# Fitting a nanobody to a plasmid stabilization protein

A tryptophan juts from a helix, its broad double ring surrounded by leucines, with acidic side chains farther out. This is the site on our target, a plasmid stabilization system protein from Pseudomonadota, or possibly one domain of it. The binder is a 126-residue nanobody, numbered sequentially rather than by an antibody scheme. All structures and mutation effects here are computed predictions, not measurements.

Target sequence: MSRVRFTSSAEADLLELWLTIAEENLVAADELLDTIQSTVSLLDSQPEMGRARPELADRLRSIPTRTPYIIFYLPDAGGLLVVRVLHHARDIDAEYFS

Starting nanobody: QVQLVESGGGLVQAGGSLRLSCAASGRTISDFAMGWFRQAQGKEREFVATISRNGGSTYYTNSVKGRFTISRDDATNTVYLQMNSLKPEDTAIYYCAAVESSLGFLPPRFFLEGYWGQGTQVTVSS

Modelled complex:
Amino acid sequence: MSRVRFTSSAEADLLELWLTIAEENLVAADELLDTIQSTVSLLDSQPEMGRARPELADRLRSIPTRTPYIIFYLPDAGGLLVVRVLHHARDIDAEYFS
Amino acid sequence: QVQLVESGGGLVQAGGSLRLSCAASGRTISDFAMGWFRQAQGKEREFVATISRNGGSTYYTNSVKGRFTISRDDATNTVYLQMNSLKPEDTAIYYCAAVESSLGFLPPRFFLEGYWGQGTQVTVSS
């Protein structure tokens, strides 16, 4: 069984994205998290499927979701560590991952 | 496969404080988001507070913000709810809940399919 973990920054990203939507549409906010979870589950079975992002951080990979958010993660033995979940429209640079 | 037992409830005067504990057994809570819910007589169960798997994110219903604090101690497999400035409308049975998830943070609706304790009664008199 692969084990997915989240950094504190990634947990805060999930809370913030949910809060942004939930005031207006609670169902949509919950569905967005369900969709992200589906992508995490797929990634858990195939941790190398995301795009390598060495320009952002060593060993970092990213994968888009069917939402406006991109998952940034590090593969590790038997699992993966999600380090950020960021909106694709952000100007993402290496300082997000230091 | 995880069992949750709440304790620390009781009768308290308005303005007082109580600390609820939720002891988990069977599995460690390190893989779980944890939450507190409550149900007043004649009303639906409502969300009170949640805490993420690593403890870095907490979320509270508006009526308890600033008065209640959720915390977790994974080393003792226990979750707490510190309740300050209690009001008669806080009177309810308080339930501890746990959800195993690959996401670190979970909003309240996700706890409906999780594990639940038996509840502990909190009564706040005027």

Two nanobody loops form the starting interface. CDR2 meets the target from V4 through E11 to L19, while CDR3 reaches across W18 to the helix carrying D30, L33, D34 and Q37. Each design modifies the baseline, the best design so far, and its mutations carry forward only if it does better.

## P107→A

Can alanine stand in for this CDR3 proline? P107→A is predicted to diminish binding sharply. The proline rests against target W18 and L33, whereas the alanine design cannot be placed reliably. Proline both supplies a nonpolar ring and restricts the backbone, and losing either could matter.

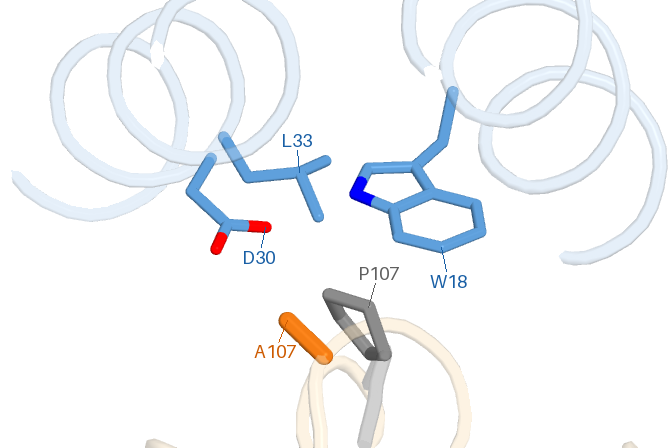
P107→A beside target W18, D30 and L33, with the old side chain in gray, the new one in orange and target residues in blue. Throughout, dashed lines are the polar contacts of just the one model drawn; the description keeps to bonds found in a majority of the models.

## L103→H and F110→V

What happens when CDR3 takes L103→H and F110→V together? The modelled interface deteriorates badly. L103 touches target F6, L14, L33 and Q37, and F110 lies along D30 and D34. Histidine adds polarity and valine removes bulk, but without a trustworthy complex or separate tests, neither can be singled out.

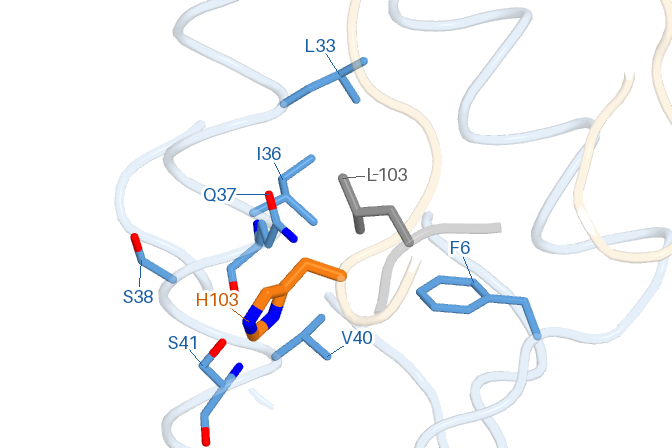
L103→H, overlaid on the baseline pose, near target F6, L33 and Q37.

## S52→M and F105→Y

How does S52→M in CDR2 fare alongside F105→Y in CDR3? The pair is predicted to impair binding severely. S52 hydrogen bonds to target E11, and F105 nestles among L14, L15, W18 and L33. Methionine lacks serine's hydroxyl, while tyrosine brings one into a greasy patch. The new binding geometry is uncertain, and this design alone cannot separate the two effects.

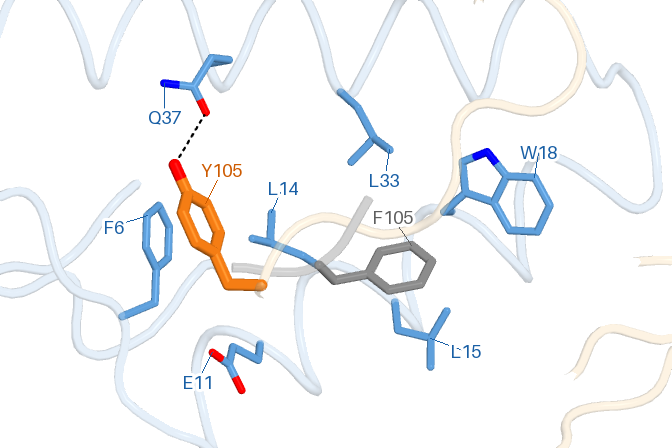
F105→Y among target L14, L15, W18 and L33.

## R53→Y and N54→V

Does CDR2 accept the more hydrophobic pair R53→Y and N54→V? Predicted binding falls steeply, and no dependable complex emerges. In the baseline, R53 hydrogen bonds to the backbone of target V4, and the N54 side chain to S8 and E11. Valine's side chain cannot make such bonds and tyrosine differs from arginine in shape and charge, so either could contribute.

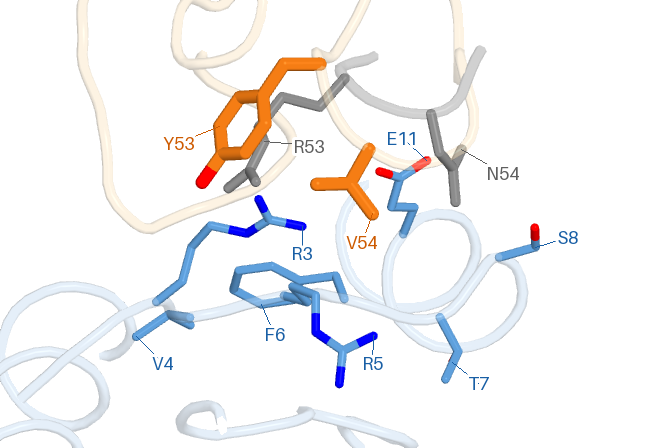
R53→Y and N54→V near target V4, S8 and E11.

## S57→A and Y59→W

What about S57→A with Y59→W, farther along CDR2? Together they are predicted to boost binding, and this design becomes the baseline. S57 only grazes the target, but A57 settles against its E11 and L15. W59 covers the same target residues as tyrosine did: L15, W18 and L19.

Nearby, the backbones of nanobody R53 and G55 gain hydrogen bonds to E11, while the N54 side chain lets go of it. Which mutation helps is not clear from the pair alone.

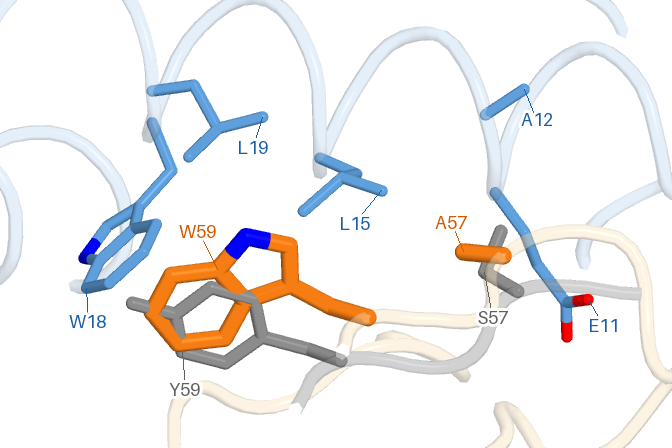
S57→A and Y59→W with target E11, L15, W18 and L19.

## F105→Y

What does F105→Y do by itself? Predicted binding is essentially unchanged, so phenylalanine stays. Tyrosine keeps the ring's contacts with target L14, L15, W18 and L33. Elsewhere in the nanobody, N54 gains a backbone hydrogen bond to target S8, S102 loses its bond to Q37, and L103 withdraws from F6 and L14.

This tolerance points to S52→M as the likelier problem in the earlier pair, although the baseline has changed since.

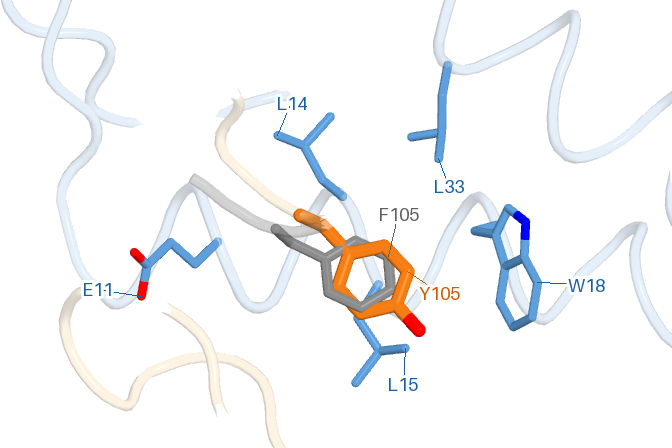
F105→Y with target E11, L14, L15, W18 and L33.

## W59→Y

And if W59→Y restores the original CDR2 tyrosine? The modelled interface improves, giving a new baseline. Both rings touch target L15, W18 and L19. Nanobody N54 regains contact with E11, while the R53 backbone bond to E11, the S102 bond to Q37 and the L103 contact with F6 disappear. These shifts do not explain the gain.

The comparison does isolate S57→A, now the only difference from the start, as helpful. A methyl group plausibly suits target L15 better than a hydroxyl does.

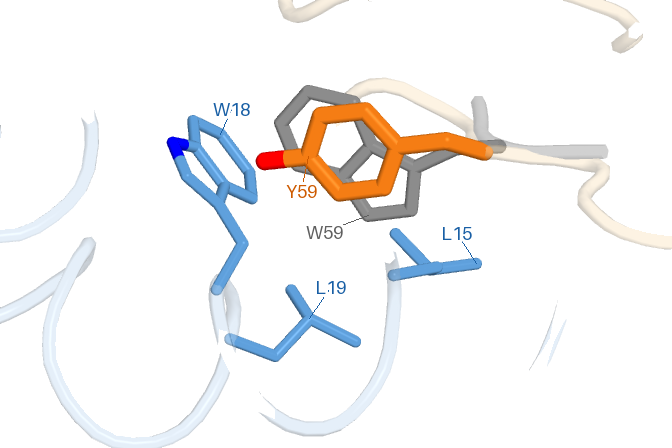
W59→Y against target L15, W18 and L19.

## L103→K and P107→L

Can CDR3 accommodate both L103→K and P107→L? This design is predicted to impair binding greatly, and its position on the target is unresolved. In the baseline, L103 leans on target Q37, and P107 on W18 and L33. Lysine introduces a charge and leucine frees a constrained backbone, and either might disturb the loop.

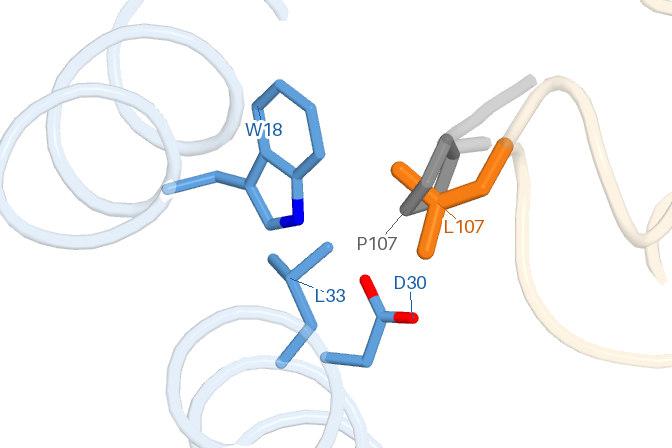
P107→L, superimposed on the baseline pose, beside target W18, D30 and L33.

## G56→W

What does G56→W, from the smallest residue to the largest, do to CDR2? It is predicted to diminish binding. Tryptophan keeps glycine's backbone hydrogen bond to target E11 and adds contact with S8. Nanobody D31, R53 and N54 also gain interactions with target M1, V4 and E11, respectively. However, neighboring G55 loses its backbone bond to E11, suggesting that the shape of this turn matters more than the added contacts.

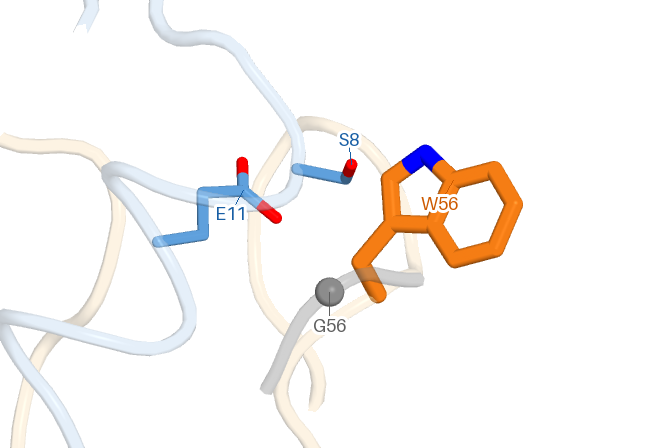
G56→W near target S8 and E11.

## G104→R

How does CDR3 respond to G104→R? The modelled interface deteriorates drastically, leaving no reliable placement. G104 only brushes target F6, E11 and L14, but light contact need not mean spare room. Arginine may be too large, or the loop may need a backbone shape that favors glycine.

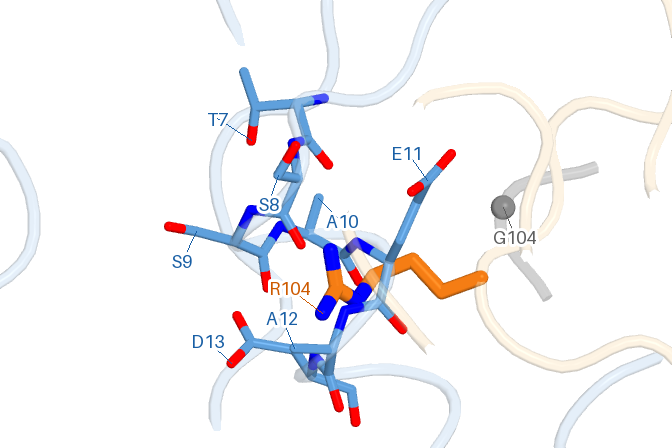
G104→R, laid over the baseline pose, along target T7 through D13.

## P107→I

Would the nonpolar bulk of P107→I suit CDR3? The mutation is predicted to impair binding heavily. Proline's fit against target W18 and L33 gives way to an uncertain complex. Since both small alanine and larger isoleucine fare poorly, lost bulk alone seems an unlikely explanation.

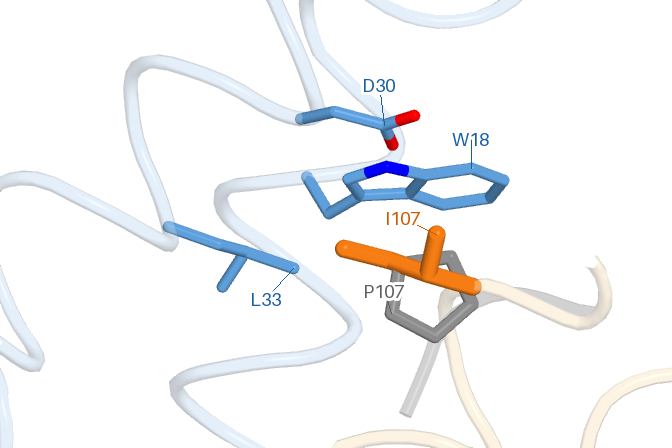
P107→I, overlaid on the baseline pose, with target W18, D30 and L33.

## L103→I and F105→T

What comes of two beta-branched residues in CDR3, L103→I and F105→T? Predicted binding drops a long way, with no credible arrangement of the partners. L103 touches target Q37, while F105 spans L14, L15, W18 and L33. Trading that ring for small, polar threonine is the bigger chemical change, but isoleucine may also contribute.

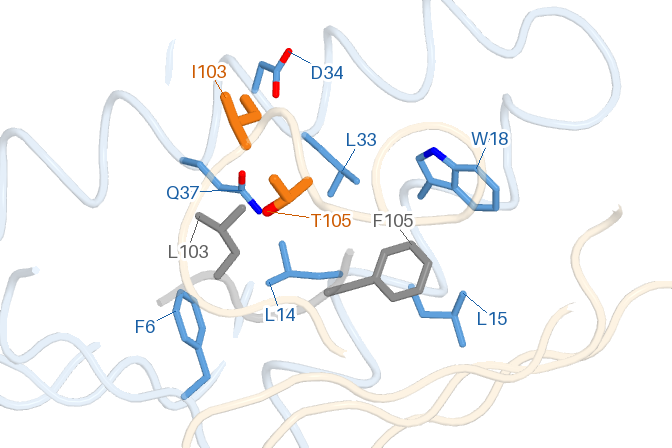
L103→I and F105→T, placed on the baseline pose, near target L14, W18, L33 and Q37.

## P107→M

Can a flexible side chain serve, as in P107→M? The modelled interface deteriorates severely. Methionine could in principle mold itself to target W18 and L33, where proline sits, yet the design finds no convincing fit. This strengthens the inference that proline's closed ring shapes CDR3.

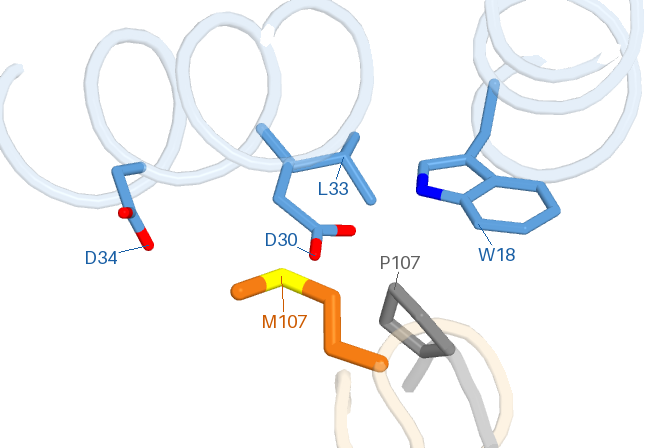
P107→M near target W18, D30, L33 and D34.

## G104→V and P107→G

What if G104→V and P107→G move the flexibility within CDR3? The combination is predicted to diminish binding greatly, and its contacts cannot be read with confidence. Valine adds bulk where glycine skims target F6, E11 and L14, while the new glycine removes the ring beside W18 and L33. Both positions are sensitive to other single mutations, so either could be responsible.

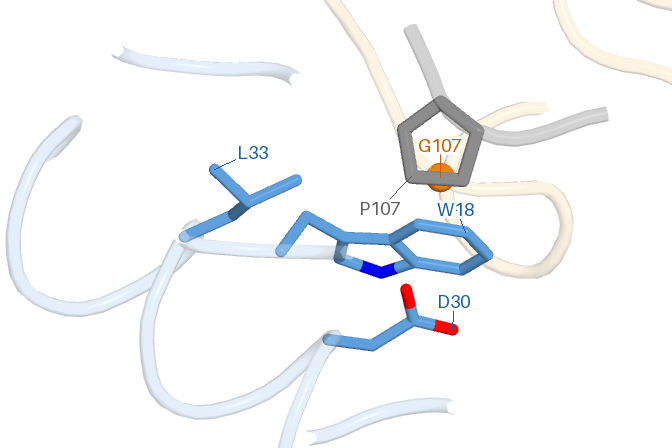
P107→G beside target W18, D30 and L33.

## F105→R

Could arginine's flat, charged tip replace an aromatic ring in CDR3? F105→R is predicted to impair binding sharply, leaving the complex poorly defined. Phenylalanine is surrounded by target L14, L15, W18 and L33, none of which can balance a charge. With tyrosine tolerated, this patch appears to prefer an uncharged aromatic ring.

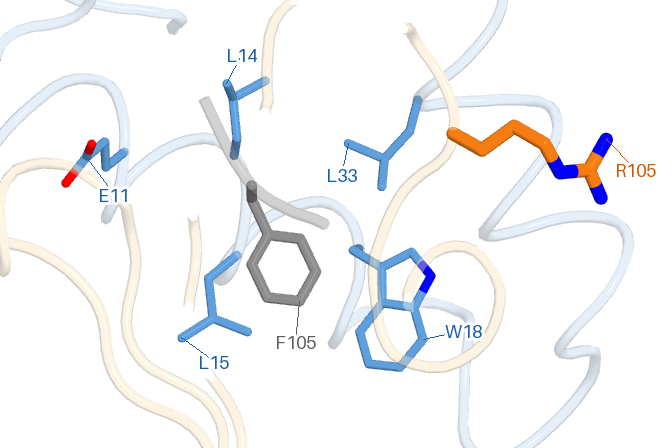
F105→R, superimposed on the baseline pose, among target L14, L15, W18 and L33.

## G56→V

How does the CDR2 turn handle the compact branch of G56→V? The modelled interface deteriorates. Valine touches target S8, but the backbone hydrogen bonds from nanobody positions 55 and 56 to E11 are lost. N54 gains a bond to E11, and L103 reaches target F6 and L33, without making up the difference. Valine and tryptophan both cost G55 its bond, so a side chain at 56 probably distorts the turn.

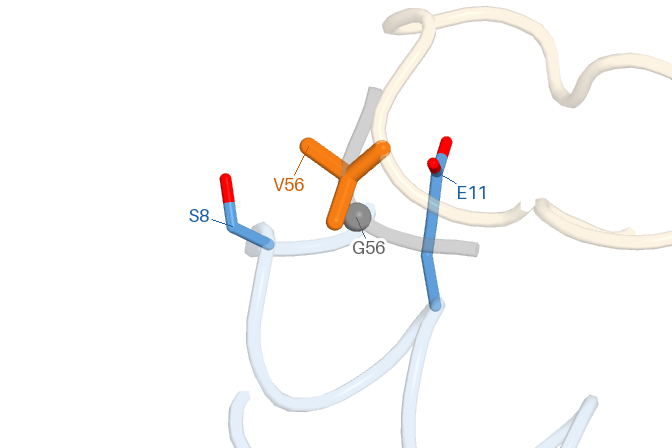
G56→V beside target S8 and E11.

## L103→Y

What does L103→Y bring to CDR3? It is predicted to improve binding, and it joins the baseline. Where leucine rests only on target Q37, tyrosine lies against both L33 and Q37 and hydrogen bonds to D34. Nanobody S102 gains a backbone bond to Q37, while N54 loses its packing against E11. A ring tipped with a hydroxyl seems well matched to this border between nonpolar and acidic surface.

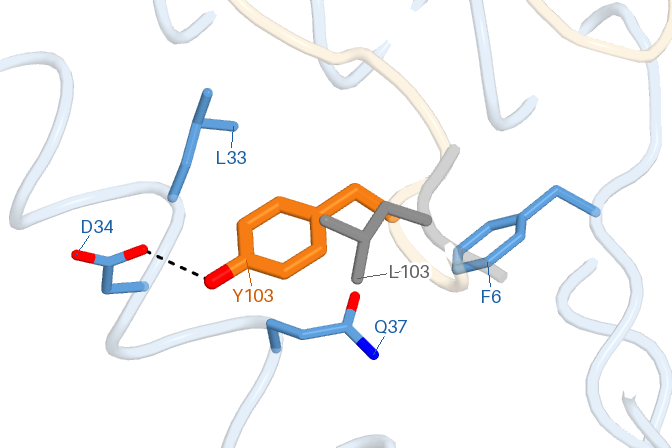
L103→Y with target F6, L33, D34 and Q37.

## The final design: S57→A and L103→Y

The best design carries S57→A and L103→Y. It is predicted to bind far better than the starting nanobody, and its interface is modelled with confidence.

Final sequence: QVQLVESGGGLVQAGGSLRLSCAASGRTISDFAMGWFRQAQGKEREFVATISRNGGATYYTNSVKGRFTISRDDATNTVYLQMNSLKPEDTAIYYCAAVESSYGFLPPRFFLEGYWGQGTQVTVSS

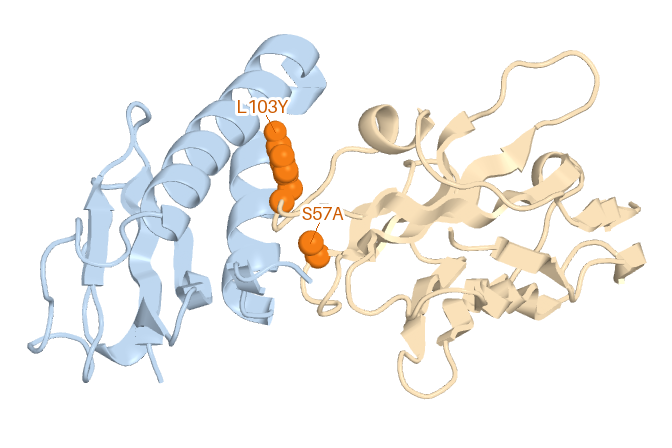
The whole final complex, with the target in pale blue, the nanobody in pale orange and the side chains from S57→A and L103→Y as orange spheres.

## What this target wants from a binder

The predictions favor rings around the target's W18 and neighboring leucines. The nanobody supplies them through tyrosine rather than tryptophan at 59, phenylalanine or tyrosine at 105, and proline at 107.

Around target E11, they favor a compact CDR2 turn that offers hydrogen bonds from the S52 hydroxyl and the backbone of residues 53 to 56, with glycine at 56 and alanine at 57. At the other helix, tyrosine at nanobody position 103 joins target L33, D34 and Q37. S102 also bonds to Q37, and R109 forms a salt bridge with target D30, which F110 touches too, though none of these three is tested alone.

The modelled outcomes argue against replacing nanobody P107, putting a positive charge at 105, or adding bulk at G56 or G104. Removing the polar side chains at 52 to 54 also looks risky, although that evidence comes only from paired mutations.